# Shaping a minibinder against endoribonuclease YbeY

The target is endoribonuclease YbeY from the Parcubacteria group, or possibly one domain of it: MPPFTLSTTIKNYPKQIPYETIKNDILGKRYSLSFTLVGKNRAQKINQTTRKKDYAPNVLSFPLDINCGEIVLCPEVARPEAKDFSLTKDGYIAFLFIHGLLHLKGYDHGDTMEKLERRYVSKYSLV

The starting design is a 64-residue minibinder: MEVEVIFRGEHMVIARVRVRVDGREREFDLLLWRTKKGVRLKVYTEGMEEVAELYLEELEKILL

Modelled complex:
């Protein structure tokens, strides 16, 4: 299995973010991650089928095996939220990607996760 | 049997399957992925995010 795959039908996403480097830093090189960017309708359908919720999420994480997972991210949902976190639209997408990686590593929402998120945002100079 | 693919990623597929059982139409939402030990699936039903995780290889052994 490849260590990192990025798949998208979405053309407008931040290509300058070092997604694979960040993934390797958080999950390690042996972890096989599939990262998929989707539109709002597809994100909503995924959330309806897997969480029984009727809204489109900004990011979803699926831990599949000990070293295998998927992240699905919706830039259309994410971008309007960026200002609420004092980040650029691209920076917030990177933040959500890091958020998804930390969930795959086994962290839950809370102070520890928030501290790690801030640390990685700073490490990669995400704005 | 009808299968609607909701999402196909590199490691997983999310699908909705509709079948007729005893004259009734039933619908199942599935997450499927492949491991070295075989195909795994999670089943989702109304009101629950996840009902079961199954190993199809292990189920085959039970049937024999």
């Amino acid at each position: 299995m490849p260590p990192f795959t990025l798949s998208t039908t979405i053309k407008n996403y931040p290509k300058q973010i070092p997604y694979e480097t960040i993934k390797n830093d958080i999950l390690g090189k042996r972890y096989s991650l599939s990262f998929t960017l989707v539109g709002k309708n597809r994100a909503q359908k995924i959330n309806q089928t897997t969480r029984k919720k009727d809204y489109a999420p900004n990011v979803l994480s699926f831990p599949l095996d000990i070293n295998c997972g998927e992240i699905v991210l919706c830039p259309e949902v994410a971008r309007p939220e960026a200002k609420d976190f004092s980040l650029t639209k691209d920076g917030y997408i990177a933040f959500l990607f890091i958020h998804g990686l930390l969930h795959l590593k086994g962290y839950d929402h809370g102070d520890t996760m928030e501290k790690l998120e801030r640390r990685y945002v700073s490490k990669y100079s995400l704005v | 049997m009808e299968v609607e693919v909701i999402f196909r990623g590199e490691h997983m597929v999310i699908a909705r399957v509709r079948v007729r059982v005893d004259g009734r139409e039933r619908e199942f939402d599935l997450l499927l992925w492949r491991t070295k030990k075989g195909v795994r699936l999670k089943v989702y039903t109304e009101g629950m995010e996840e009902v079961a995780e199954l190993y199809l290889e292990e189920l085959e052994k039970i049937l024999l």

On one side of the site, a target helix presents Lys45, Ile46, Thr49 and Thr50, followed by Lys52 in a loop. The binder meets this stretch with Ile6, Ile14 and Asp29 from its strands. On the other side, target strands offer the polar Ser32, Ser34 and Glu70 and the hydrophobic Phe62 and Leu64 to a binder loop carrying Glu10, His11 and Met12.

All structures and outcomes here are computed predictions, and binding has not been measured. Each variant is made from the running best, initially the starting design, and compared with it.

## 1. How does R16T + D29N fare?

Prediction: It ranks lower, so the starting design stays. On the binder's second strand, Thr16 removes a positive charge close to target Lys45. On the third, Asn29 still rests against target Thr49 but loses the aspartate's salt bridge to target Lys52. Losing that charge may outweigh any relief from repulsion, though the two mutations are not tested separately.

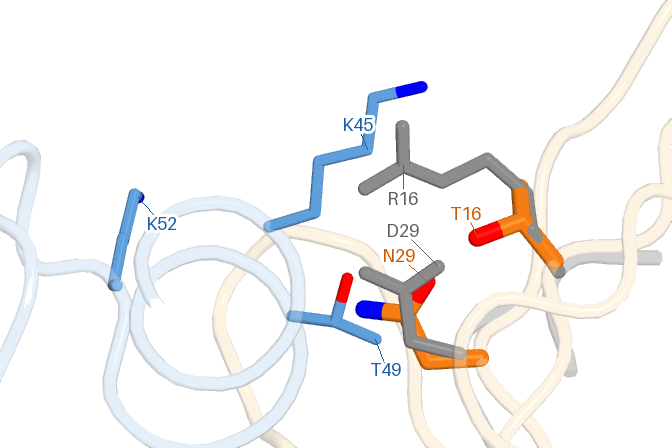
R16T + D29N near target Lys45, Thr49 and Lys52, with old side chains gray, new ones orange and target residues blue. Throughout, dashed lines are the polar contacts of just the one model drawn; the discussion ignores those that don't recur across predictions.

## 2. What does D29Y do?

Prediction: This variant ranks lower and is set aside. The binder's new tyrosine lies against target Thr49 and Thr50, but cannot form a salt bridge with target Lys52. Broader contact with the helix appears to be a poor trade for a negative charge beside the lysine.

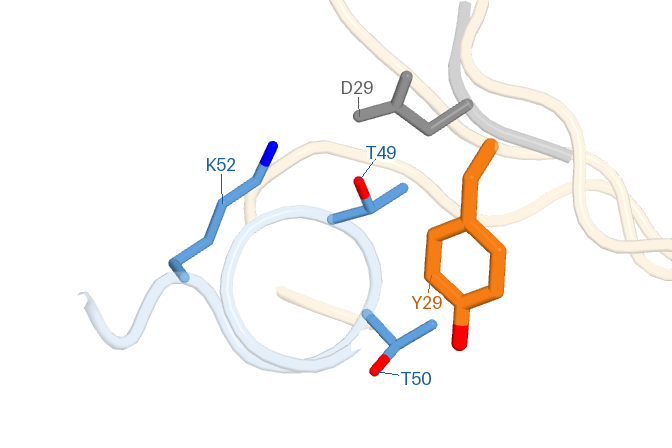
D29Y with target Thr49, Thr50 and Lys52.

## 3. Where does D29N + E49D rank?

Prediction: Lower than the running best. Binder Asn29 hydrogen-bonds to the backbone of target Thr49, while the salt bridge disappears. In the binder's helix, shortening Glu49 to aspartate ends its contact with target Arg51. Either loss could contribute, and neither mutation is kept.

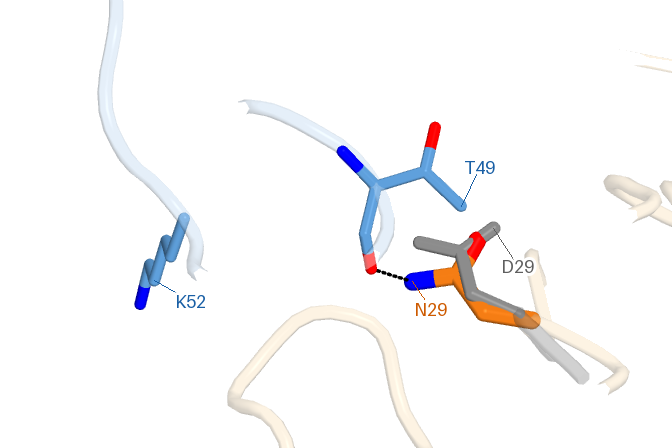
D29N beside target Thr49 and Lys52.

## 4. What happens with G9K + T45S?

Prediction: The pair ranks lower and is dropped. Replacing a loop glycine, binder Lys9 makes hydrogen bonds to target Ser7, Ser34 and Thr36. However, binder Glu10 loses its backbone bonds to target Ser34 and Glu70, suggesting that the lysine unsettles the loop's fit. Binder Ser45 only grazes target Lys52, as the threonine does.

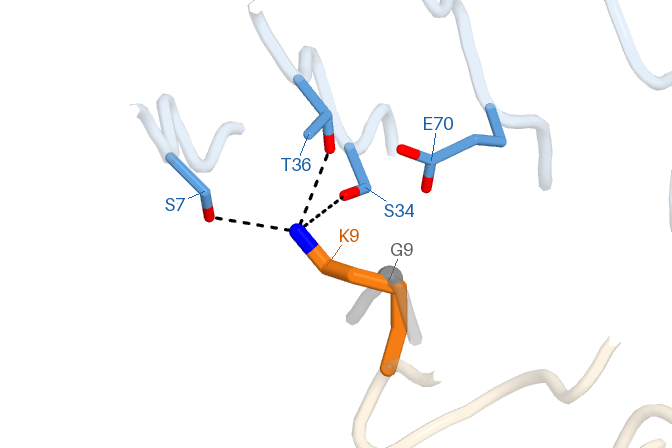
G9K with target Ser7, Ser34, Thr36 and Glu70.

## 5. How does E10A + L31G compare?

Prediction: It ranks higher and becomes the running best. In the binder loop, Ala10 touches target Thr5 and retains the backbone hydrogen bond to target Ser34, though not the one to target Glu70. Removing an acidic side chain near that glutamate may help. On the binder's third strand, Gly31 gives up only the leucine's marginal contact with target Phe62 and Leu64. Neither mutation can be credited alone.

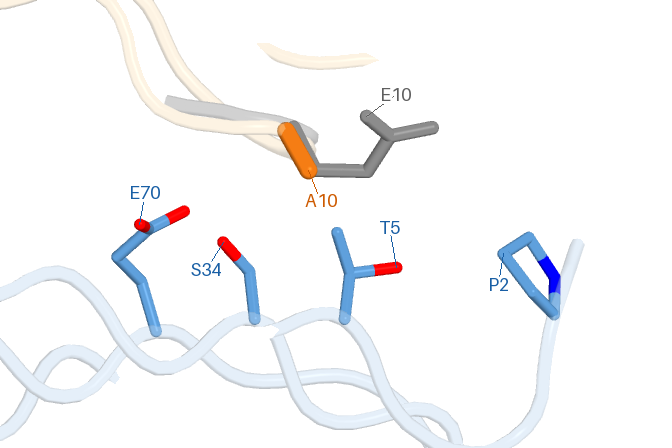
E10A among target Pro2, Thr5, Ser34 and Glu70.

## 6. What is the effect of E53Q?

Prediction: The variant ranks far higher, and E53Q joins E10A + L31G in the running best. The mutation removes a negative charge from the binder's helix, but neither Glu53 nor Gln53 makes steady contact with the target. Elsewhere, binder Glu4 loses its salt bridge to target Lys45. These contacts do not explain the large gain.

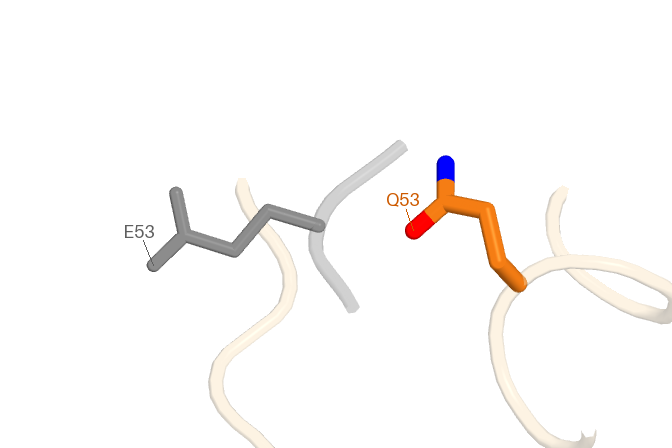
E53Q, with the old binder laid onto the new pose and no target residue close enough to draw.

## 7. What comes of H11N + M12G?

Prediction: It ranks far lower, and the running best stands. Binder His11 nestles among target Met1, Ser32, Leu33, Ser34 and Cys68, with hydrogen bonds to the target's Ser32 and Glu70. Asparagine keeps only the contact with target Met1. Binder Gly12 loses all of the methionine's packing against target Phe62, Leu64 and Glu70. Together, the mutations seem to strip the loop of most of its hold.

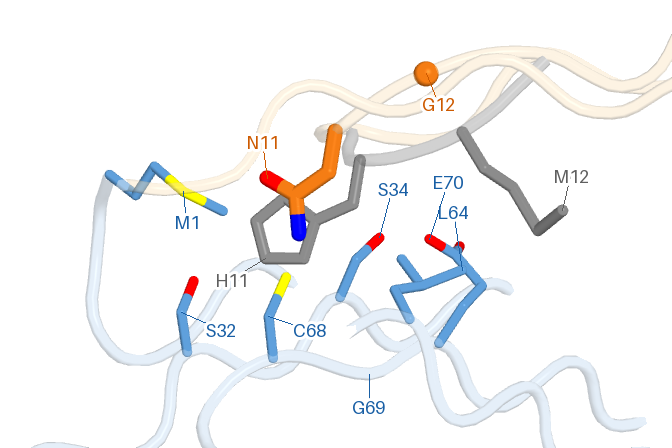
H11N + M12G with target Met1, Ser32, Ser34, Leu64, Cys68, Gly69 and Glu70.

## 8. How does M12Y fare?

Prediction: It ranks about level, so the binder keeps Met12. Tyrosine covers the same target residues, Phe62, Leu64 and Glu70, and adds a backbone hydrogen bond to the last of these. The patch apparently accepts an aromatic ring as readily as a flexible hydrophobic chain.

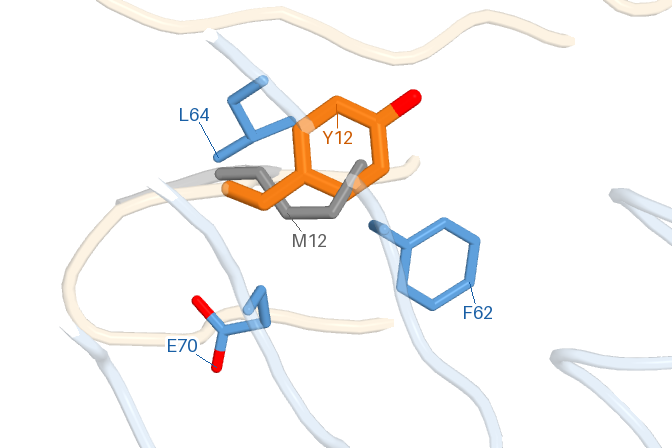
M12Y against target Phe62, Leu64 and Glu70.

## 9. What does D29N + E57Y do?

Prediction: This pair ranks far lower and is discarded. Binder Asn29 again exchanges the salt bridge with target Lys52 for a hydrogen bond to the backbone of target Thr49. Position 57, in the binder's helix, has no lasting target contact before or after. The lost charge at binder position 29 probably contributes, but the contacts leave the size of the drop unexplained.

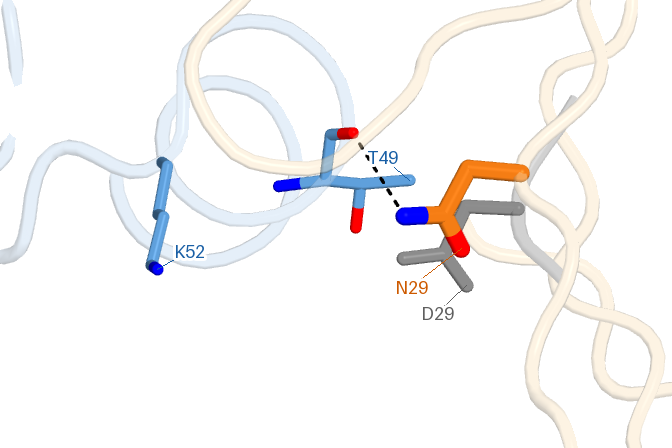
D29N near target Thr49 and Lys52.

## 10. Where does D29N + G31I rank?

Prediction: Far lower, leaving the running best unchanged. Binder Asn29 retains contact with target Thr49 but lacks the salt bridge. On the same strand, Ile31 merely brushes target Thr50, while binder Tyr44 loses its contact with that threonine. The branched side chain may disturb nearby packing, although its effect cannot be separated from the loss of charge.

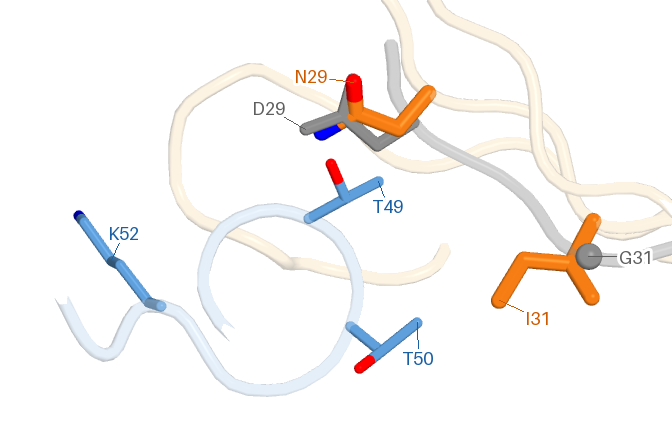
D29N + G31I with target Thr49, Thr50 and Lys52.

## 11. What happens with A10R?

Prediction: The ranking is essentially unchanged, and binder Ala10 stays. Arginine reaches target Pro2 as well as Thr5, and the backbone hydrogen bond to target Glu70 returns. Meanwhile, binder Phe7 loses contact with target Val38, and binder His11 with target Leu33. There seems to be room for a long side chain here, with no net benefit.

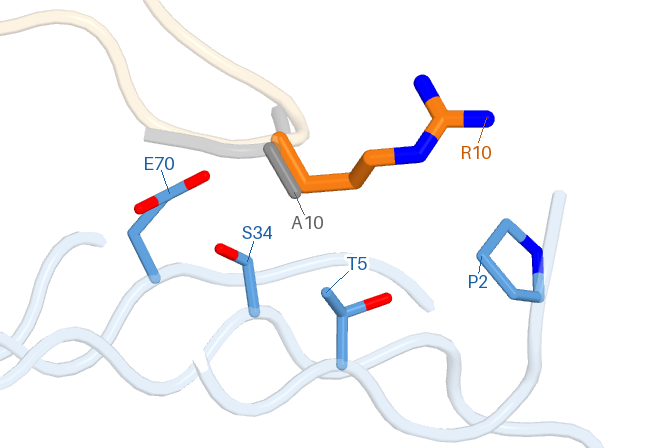
A10R among target Pro2, Thr5, Ser34 and Glu70.

## 12. How does M12A compare?

Prediction: Alanine ranks far lower and is not kept. Binder Ala12 touches target Glu70 and gains a backbone hydrogen bond to it, but no longer reaches target Phe62 or Leu64. Since tyrosine covers both and holds its rank, the likely requirement is a side chain large enough to shield this hydrophobic patch from water.

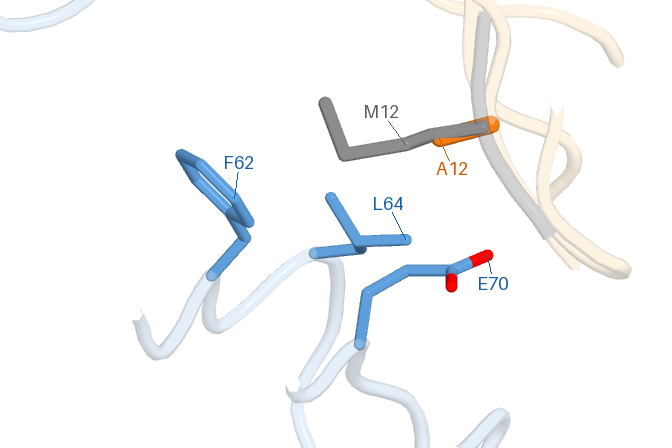
M12A with target Phe62, Leu64 and Glu70.

## 13. What is the effect of I6S + D29Y?

Prediction: The variant ranks far lower and is set aside. On the binder's first strand, Ile6 lies against target Lys45, Ile46 and Thr49 and makes a backbone hydrogen bond to target Arg42. The small, polar serine only skims that arginine. Binder Tyr29 gains packing and a hydrogen bond with target Lys45 but forfeits the salt bridge to target Lys52. D29Y alone ranks lower in the starting design, and losing the isoleucine's packing plausibly adds to the cost.

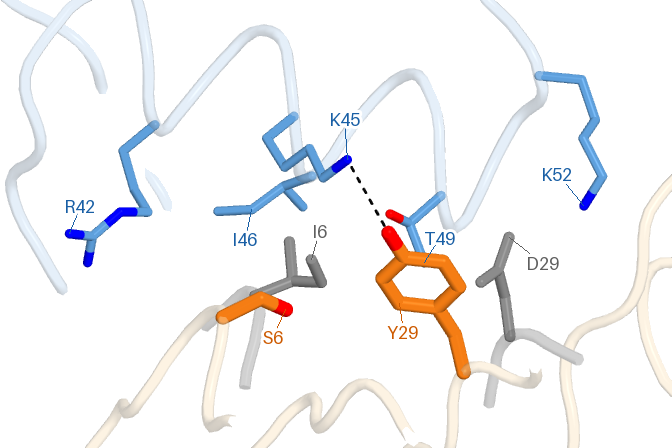
I6S + D29Y with target Arg42, Lys45, Ile46, Thr49 and Lys52.

## 14. What comes of E4Y + D29E?

Prediction: It ranks about even with the running best, which is retained. Binder Tyr4, on the first strand, makes only glancing contact with target Arg42 and Lys45. Binder Glu29 touches target Thr49 without bridging to target Lys52. Unlike asparagine and tyrosine, glutamate preserves the negative charge, so charge may matter more than that particular bridge. Compensation from Tyr4, or from new backbone hydrogen bonds to target Asp65 and Lys52, is also possible.

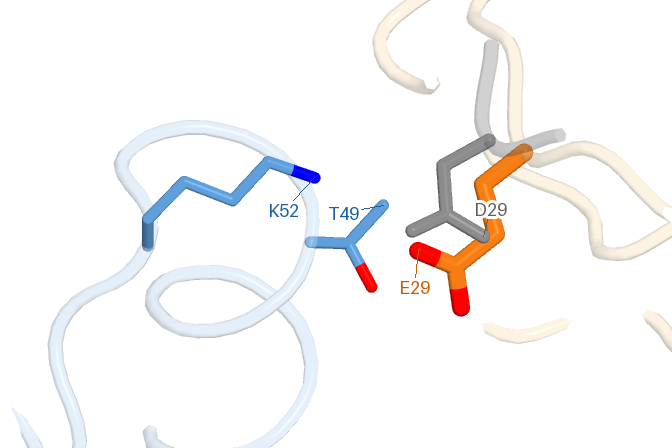
D29E beside target Thr49 and Lys52.

## 15. How does H11K + T45K fare?

Prediction: The pair ranks lower and is dropped. Binder Lys11 preserves most of the histidine's contacts but loses the hydrogen bond to the backbone of target Ser32. In another binder loop, Lys45 gives up the threonine's faint contact with target Lys52. The missing bond or the added positive charges could be responsible.

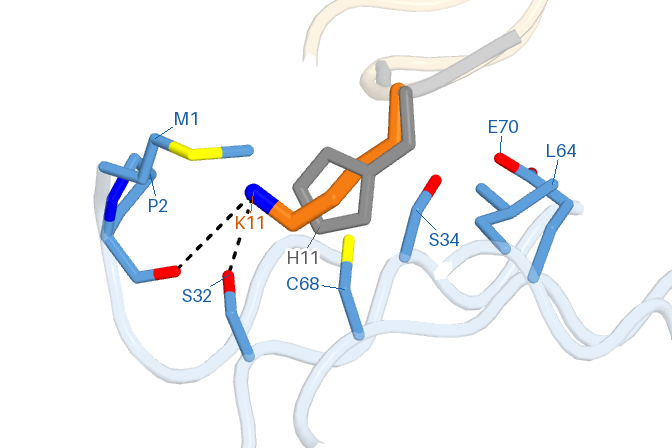
H11K with target Met1, Pro2, Ser32, Ser34, Leu64, Cys68 and Glu70.

## 16. What does W33L + Y44Q do?

Prediction: It ranks far lower, and neither mutation is carried forward. On the binder's third strand, Leu33 still meets target Leu64 but lacks the tryptophan's ring NH for bonding to that residue's backbone. Binder Gln44 replaces the tyrosine's packing against target Thr49 and Thr50 with a backbone hydrogen bond to target Lys52. The salt bridge from binder Asp29 also disappears. Either aromatic residue, or both, may be important.

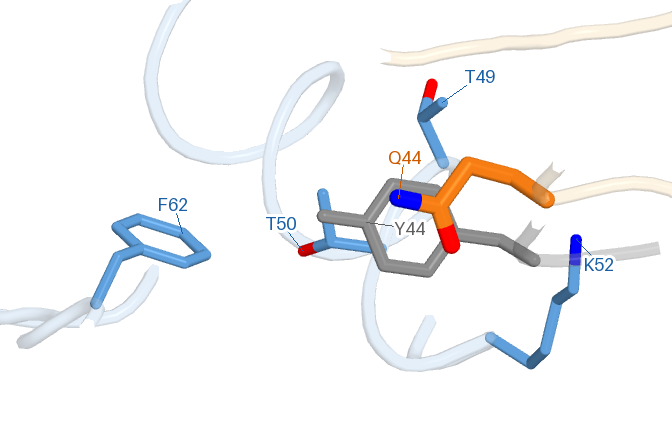
Y44Q near target Thr49, Thr50, Lys52 and Phe62.

## 17. Where does I14K rank?

Prediction: Far lower, so the binder keeps Ile14. This second-strand isoleucine rests against target Thr49 and Thr50. With lysine there, the binder cannot be placed reliably on the target, and its new contacts are unknown. One possible cause is the cost of burying a charge where a hydrophobic side chain fits.

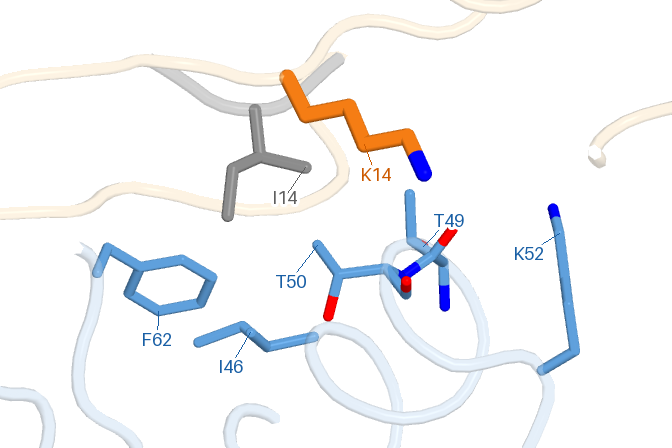
I14K, with the variant laid onto the earlier design's pose, near target Ile46, Thr49, Thr50, Lys52 and Phe62.

## Which design is best overall?

The design carrying E10A + L31G + E53Q ranks far higher than the start, and its interface is predicted with confidence.

Its sequence is: MEVEVIFRGAHMVIARVRVRVDGREREFDLGLWRTKKGVRLKVYTEGMEEVAQLYLEELEKILL

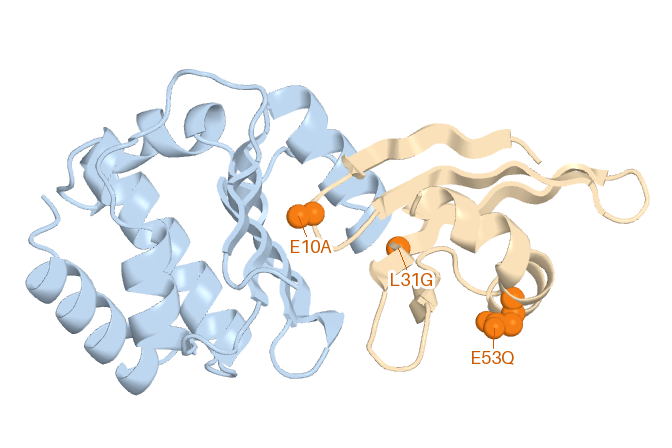
The whole final complex, with the target pale blue, the binder pale orange and the side chains that differ from the start as orange spheres.

## What does this target want from a binder?

Along the target helix, the predictions favor hydrophobic side chains at binder positions 6 and 14, with an acidic residue at 29 near target Lys52. Binder Phe7 spans the target's helix and strands in the model, although no variant tests it.

Across the target strands, they favor methionine or tyrosine at binder position 12 to cover target Phe62 and Leu64. Binder position 10 accepts alanine or arginine. The binder's His11 and Trp33 combine packing with hydrogen bonds to the target backbone and, like its Tyr44, appear worth keeping, though each is changed only in paired mutations. Glutamine is strongly favored over glutamate at binder position 53, for reasons the contacts do not reveal.

In the binder, the predictions argue against a tiny residue at 12, lysine at 14 and loss of the negative charge at 29. They also disfavor trading established hydrophobic packing for an extra hydrogen bond.